Reading a nanobody interface one swap at a time

The surface this nanobody covers is a patch of helices and loops on an acetylserotonin O-methyltransferase dimerisation domain-containing protein from Verrucomicrobiota. It mixes acidic side chains, small nonpolar ones, a histidine and accessible stretches of backbone. Every structure and outcome here is a computer's prediction, and none is a laboratory measurement.

The target sequence is: MSSRDINLDGTEISVIKALGFGSSDVSGADLIAHCADLPIAELIDCLQGLMGIGYVVSDKSSFYKQEEVQQAHFRVNSGYMKDLREALDPRPEVKKSKRVRRE

The starting nanobody, 118 residues long, is: QVQLQESGGGLVQAGGSLRLSCAASGSTSSIGATGWYRQAPGKEREFVAAISRRGGTKYADSVKGRFTISRDNAKNTVYLQMNSLKPEDTAVYYCAVFMIGSVSLKYWGQGTQVTVSS

Predicted starting complex, target first:
Amino acid sequence: MSSRDINLDGTEISVIKALGFGSSDVSGADLIAHCADLPIAELIDCLQGLMGIGYVVSDKSSFYKQEEVQQAHFRVNSGYMKDLREALDPRPEVKKSKRVRRE
Amino acid sequence: QVQLQESGGGLVQAGGSLRLSCAASGSTSSIGATGWYRQAPGKEREFVAAISRRGGTKYADSVKGRFTISRDNAKNTVYLQMNSLKPEDTAVYYCAVFMIGSVSLKYWGQGTQVTVSS
């Protein structure tokens, strides 16, 4: 699967960006605080969906309410980091020449 | 960078009230959210409340209805109004700010002690 086959909605993009691409797990409590504008039901649905397709991993296999998310930890799956980073940054790749279509 | 200073902790009897303050200085225009956490002796740090730059709020179930988070943008200060305090609320309270971007761009205060006597 190439990075061009990845199709994320706006909530998924926001959650992946909040998690970041570092090697450390992010606590669910910090994620909730960082995403305080996002209704908790939307955050839960988004996390469950991203885990189901394998883009996000967690130490908890299921959660249905805020307190369960608070006790969980999340990160972007290392196997997809390059592809997800490219999908979130739609800039054209420039391999050798800068003169190509940028004008 | 952002520096945080908590204040407003102290000793209070059960049923009483306190207001904690978290004053931010430095690169404050890039703050995306501010949260309050607490840690009681022998326990892990736990989430209490958060407020986003747009005003969205979240509360832990254990404090909902008793605590209120608010913000004064002119003072770069976030408040936690704590009412109907219980001995179980005894902890060191920490504020944290999350910069716009990923959760890893966060800063912590030094903490303020809240002690609720029965």

Residues are numbered sequentially along each chain, without an antibody numbering scheme. In the starting model, the binder's first binding loop, CDR1, touches target His34, while CDR2 lies along the target loop around Asp37. CDR3 covers target Ala18 and the helix running from Asp30 to His34. The binder's framework also takes part, with Tyr37 hydrogen bonding to target Asp30 and Phe47 resting against the same helix.

Each candidate makes one swap in the current lead, the best design so far, and is compared with it. The starting design is the first lead.

Q: With Ala33Phe in CDR1, is the binder predicted to hold the target more firmly?

A: No, far less firmly. Binder Ala33 packs against target His34, but with phenylalanine there the model finds no convincing way to dock the binder. The likely reason is space: a methyl group fits against the histidine where a whole ring may not. The swap is dropped.

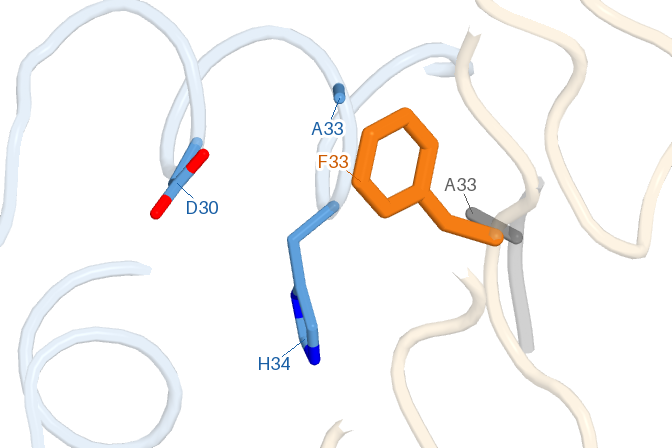
Binder Ala33Phe is overlaid on the earlier design near target Asp30, Ala33 and His34, with the old side chain gray, the new one orange and target residues blue. Each close-up shows one of several predicted models, with close polar atoms joined by dashes; the text goes by what most predictions agree on, which may be fewer bonds.

Q: Is the binder expected to bind better with Gly56Leu in CDR2?

A: No, far worse. The backbone of binder Gly56 hydrogen bonds to target Asp37. With leucine the binder docks differently, and the new side chain lies against target Leu8, Glu12, Ile53 and Tyr55. Glycine takes little room and allows backbone angles that other residues resist, so leucine probably cannot keep the original fit. The lead keeps Gly56.

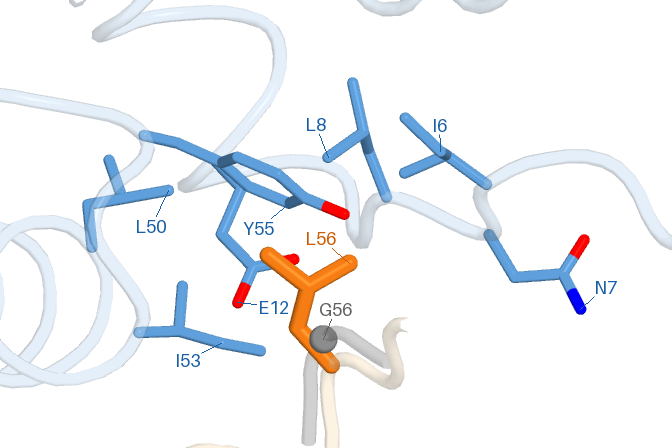
Binder Gly56Leu is shown with the designs overlaid, near target residues including Leu8, Glu12, Ile53 and Tyr55.

Q: Could Val103His in CDR3 give the binder a tighter predicted hold?

A: No, a looser one. Binder Val103 makes a backbone-to-backbone hydrogen bond with target Ala18 and nestles among Ala18, Val26, Asp30, Leu31 and His34. Histidine keeps no consistent contact. Binder Ser104 gains a hydrogen bond to the Ala18 backbone, but binder Phe47 loses touch with target Gln70. A polar ring seems a poor match for this compact, largely nonpolar niche, and valine stays.

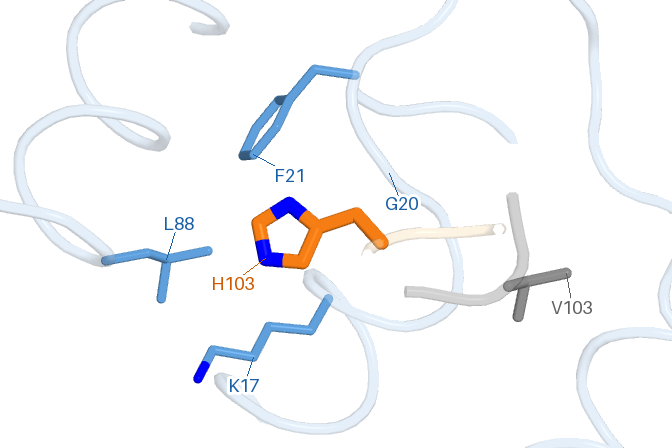
Binder Val103His is shown with the designs overlaid, near target Lys17, Gly20, Phe21 and Leu88.

Q: What does Arg54Lys in CDR2 do to predicted affinity?

A: It leaves it about unchanged. Arginine and lysine both pack against target Asp37, and both offer a long, positive side chain to that acidic residue, which may explain the tie. Elsewhere, binder Val103 loses contact with target Ala18 and Leu31, at no evident overall cost. Arg54 is retained.

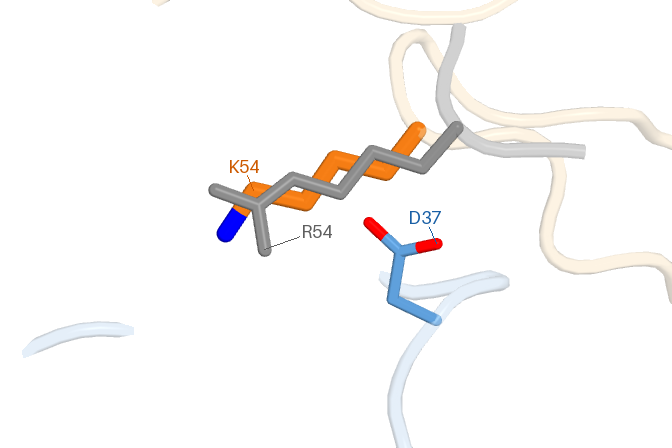
Binder Arg54Lys is shown beside target Asp37.

Q: Would Gly101Leu in CDR3 make the modelled grip firmer?

A: No, it is about as firm as before. In this lead, binder Gly101 only grazes target Lys17, Ala18 and His34, and leucine only grazes Lys17. A nonpolar side chain generally helps when it is buried against something, and this one apparently finds nothing to settle into. The lead is unchanged.

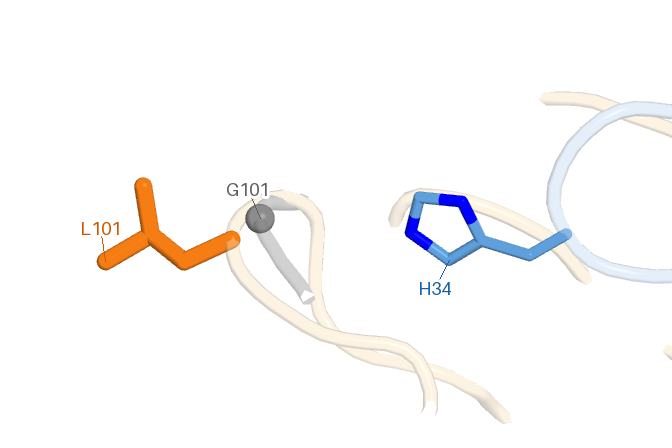
Binder Gly101Leu is shown near target His34.

Q: Does the model have the binder binding better with Tyr59Arg in CDR2?

A: Yes, better. Binder residue 59 hydrogen bonds to target Gln66 through its backbone both before and after the swap, so the contacts do not explain the gain. Added positive charge might suit an acidic surface, but the arginine forms no salt bridge to support that idea. This candidate becomes the current lead.

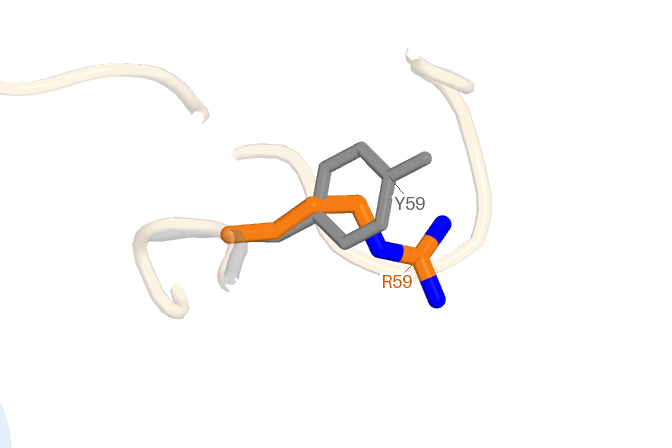
Binder Tyr59Arg is shown, with no target residue close enough to be drawn.

Q: Could Gly101Val tighten the computed hold on the target?

A: No, it loosens it. In the current lead, the backbone of binder Gly101 now hydrogen bonds to target His34. Valine loses that bond and merely brushes Lys17, although binder Met99 picks up a backbone bond to His34. The earlier leucine swap had no such bond to lose, which may be why it was tolerated. Valine's branching close to the backbone could also restrict the loop. Gly101 stays.

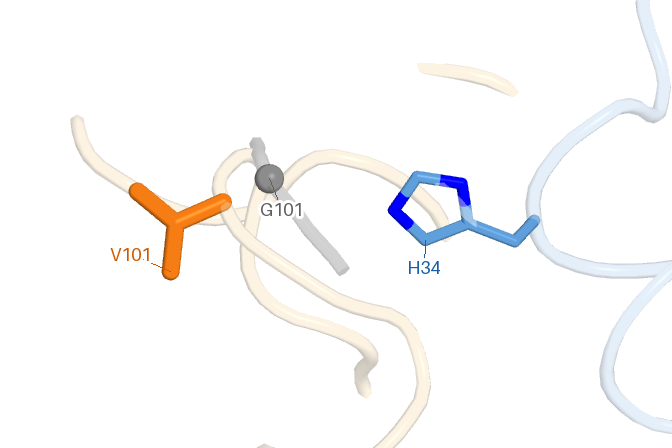
Binder Gly101Val is shown near target His34.

Q: What happens to predicted affinity with Gly56Ala?

A: It falls sharply. Alanine still touches target Asp37, but the backbone hydrogen bond made by binder Gly56 is gone. Since even a methyl group disrupts the bond, the leucine result looks like more than a matter of bulk: this spot seems to need glycine's flexibility or its very close approach. The swap is dropped.

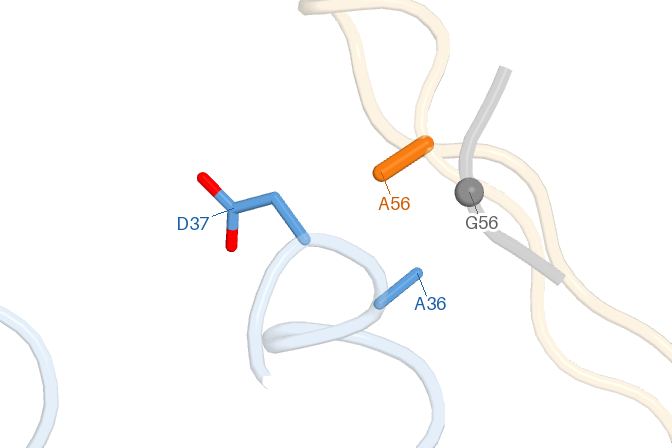
Binder Gly56Ala is shown beside target Ala36 and Asp37.

Q: With Arg59Leu, is the binder expected to hold on more firmly?

A: No, about as firmly as before. Leucine keeps the backbone hydrogen bond from binder residue 59 to target Gln66, which needs no particular side chain. Removing the charge costs nothing evident, weakening the idea that charge explains arginine's earlier gain. With no improvement, the lead keeps Arg59.

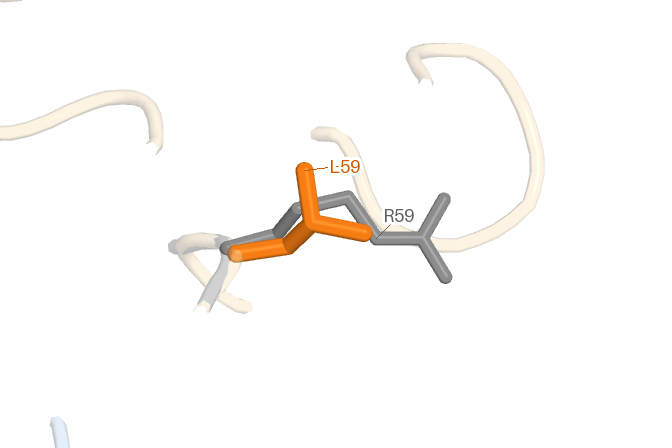
Binder Arg59Leu is shown, with no target residue near enough to appear.

Q: Is binding predicted to be better with Ser102Arg in CDR3?

A: Yes, better. Binder Ser102 only skims the target's Lys17 to Gly20 stretch and His34, whereas arginine packs against Gly20. Glycine leaves its backbone exposed, offering a surface for a long side chain to lie on. Binder Arg54 also gains a salt bridge with target Asp37 in this model, so the benefit may come from either place. The candidate takes over as the current lead.

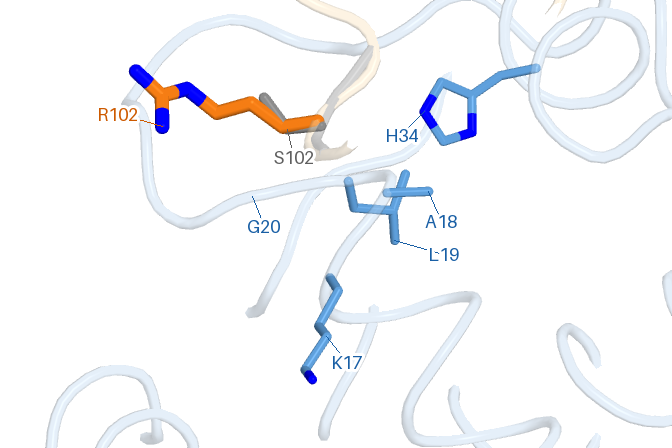
Binder Ser102Arg is shown near target Lys17, Ala18, Leu19, Gly20 and His34.

Q: Could Val103Met give a tighter hold in the model?

A: No, a much looser one. Methionine gives up binder Val103's niche and its backbone bond to target Ala18, and only brushes Lys17. The neighbours suffer too: binder Gly101 loses its bond to target His34, and Arg102 leaves target Gly20. Methionine is nonpolar, so this result and the histidine one together suggest that valine's short, branched shape matters for seating the loop. Val103 remains.

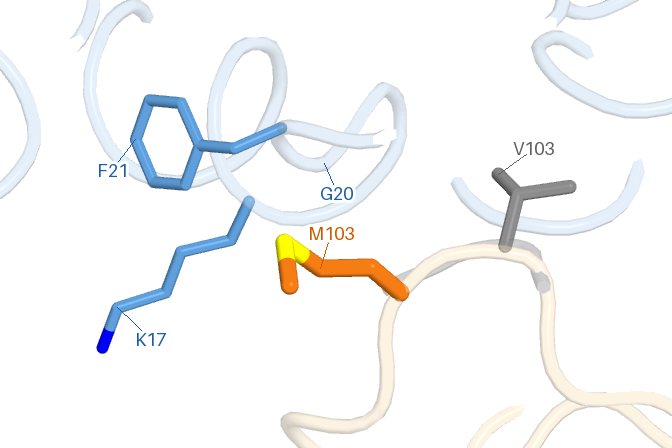
Binder Val103Met is shown with the designs overlaid, near target Lys17, Gly20 and Phe21.

Q: What does Ala33Tyr do to the expected affinity?

A: It lowers it greatly. Binder Ala33's snug contact with target His34 gives way to a model with no dependable docking position. Tyrosine adds a hydroxyl group to the ring tried earlier, but a chance to hydrogen bond is of little use if, as seems likely, the ring has no room. The lead keeps alanine.

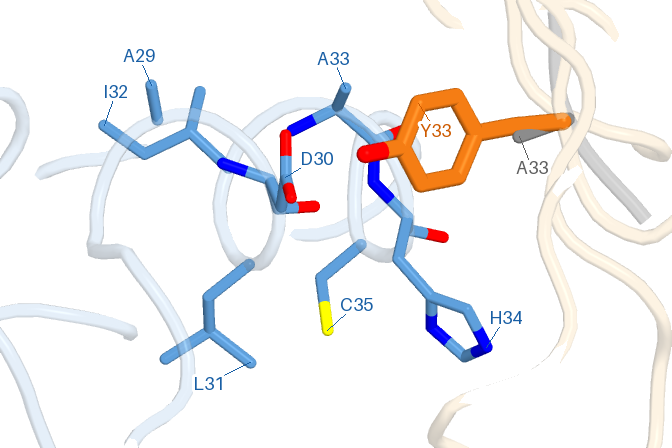
Binder Ala33Tyr is overlaid on the earlier design beside target residues Ala29 through Cys35.

Q: Would Gly32Lys in CDR1 make the predicted grip firmer?

A: Yes, firmer. Binder Gly32 has no lasting contact with the target. Lysine packs against target His34 and hydrogen bonds to its backbone. That histidine lies at the end of a helix, where backbone carbonyls are often free to accept a bond, so a flexible chain with a positive tip plausibly suits it. This candidate is the new current lead.

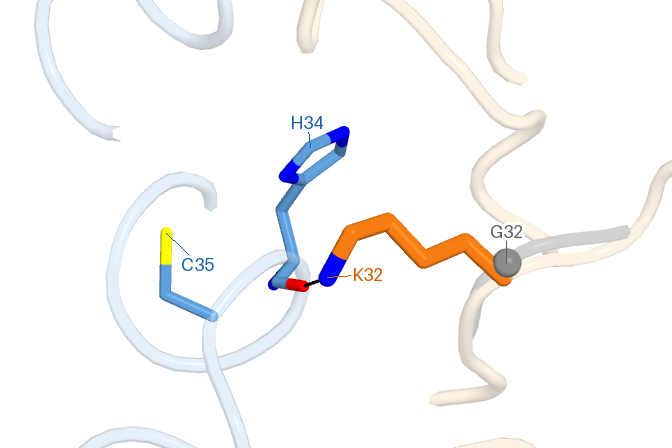
Binder Gly32Lys is shown beside target His34 and Cys35.

Q: Is the binder computed to bind better with Lys32Tyr?

A: No, far worse. Tyrosine still packs against target His34, but binder Lys32's hydrogen bond to that residue's backbone is lost, as is binder Gly101's bond to His34. Touching the histidine is evidently not enough. A rigid ring probably cannot reach the backbone as lysine does, and may disturb the nearby CDR3. Lys32 is kept.

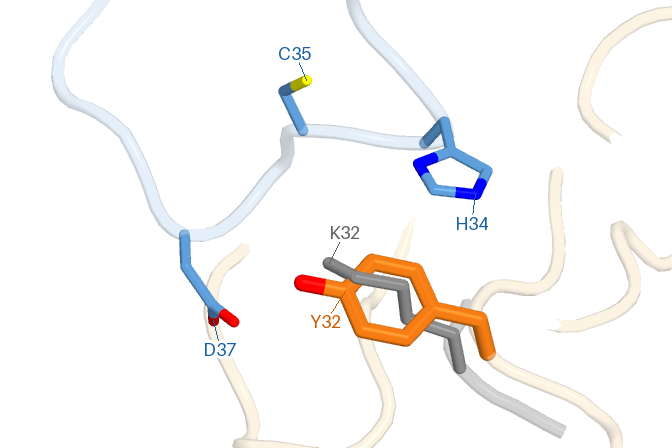
Binder Lys32Tyr is shown near target His34, Cys35 and Asp37.

Q: Could Arg59Tyr give the binder a tighter modelled hold?

A: No, the hold stays similar. The swap restores the binder's original residue, and the backbone bond to target Gln66 persists. Arginine's earlier advantage over tyrosine does not reappear in this lead, and the contacts do not say why, so that gain makes a weak basis for a rule. Arg59 stays in place.

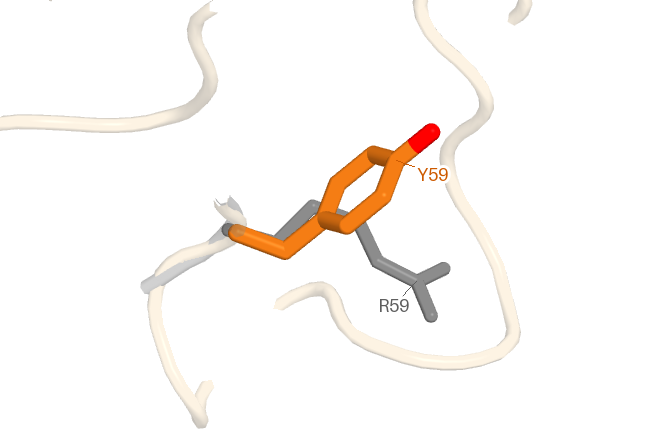
Binder Arg59Tyr is shown, with no target residue within drawing range.

Q: What does Phe98Val in CDR3 do to predicted affinity?

A: It lowers it a great deal. Binder Phe98 lies across target Asp30, Ala33 and His34, and with valine the model cannot place the binder reliably. Valine is also nonpolar but probably too short to cover this face of the helix, leaving a gap at the heart of the interface. The swap is dropped.

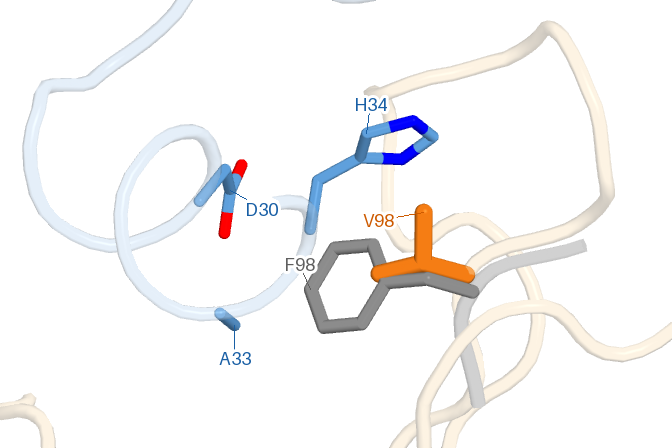
Binder Phe98Val is shown beside target Asp30, Ala33 and His34.

The best design overall carries Gly32Lys, Tyr59Arg and Ser102Arg. It is predicted to bind far better than the starting nanobody, and its interface is modelled with confidence.

Its sequence is: QVQLQESGGGLVQAGGSLRLSCAASGSTSSIKATGWYRQAPGKEREFVAAISRRGGTKRADSVKGRFTISRDNAKNTVYLQMNSLKPEDTAVYYCAVFMIGRVSLKYWGQGTQVTVSS

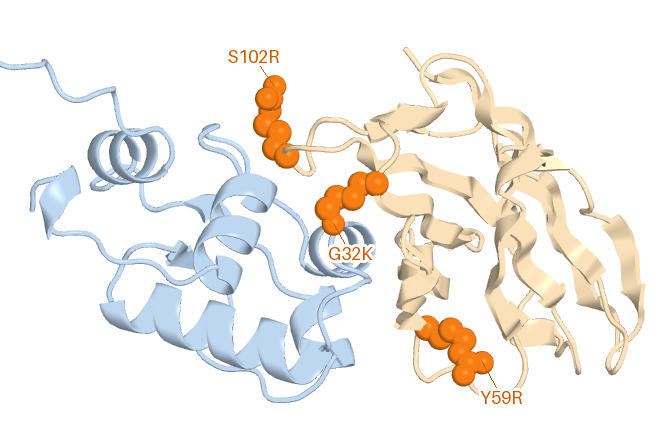
The whole final complex is shown with the target pale blue, the binder pale orange and the side chains that differ from the start as orange spheres.

The predictions favor a binder that fits closely around target Asp30 to His34 and the loop that follows. On the binder, that means a small alanine at 33, a broad phenylalanine at 98, a compact valine at 103, and glycine at 56 for its backbone bond to target Asp37. Glycine is also the safer choice at 101, where it bonds to target His34. At the edges, the models favor long, positive side chains: Lys32 reaching the target's His34 backbone and Arg102 lying on its Gly20.

Binder position 54 accepts arginine or lysine beside target Asp37, and position 59, which bonds through its backbone, shows no consistent side-chain preference. Binder Tyr37 and Lys106 engage target Asp30, and binder Lys58 bonds to the backbone of target Ala36 and Leu38, but these positions remain untested. The predictions argue against aromatic rings at binder positions 32 and 33, any side chain at 56, a smaller residue at 98 and a longer one at 103.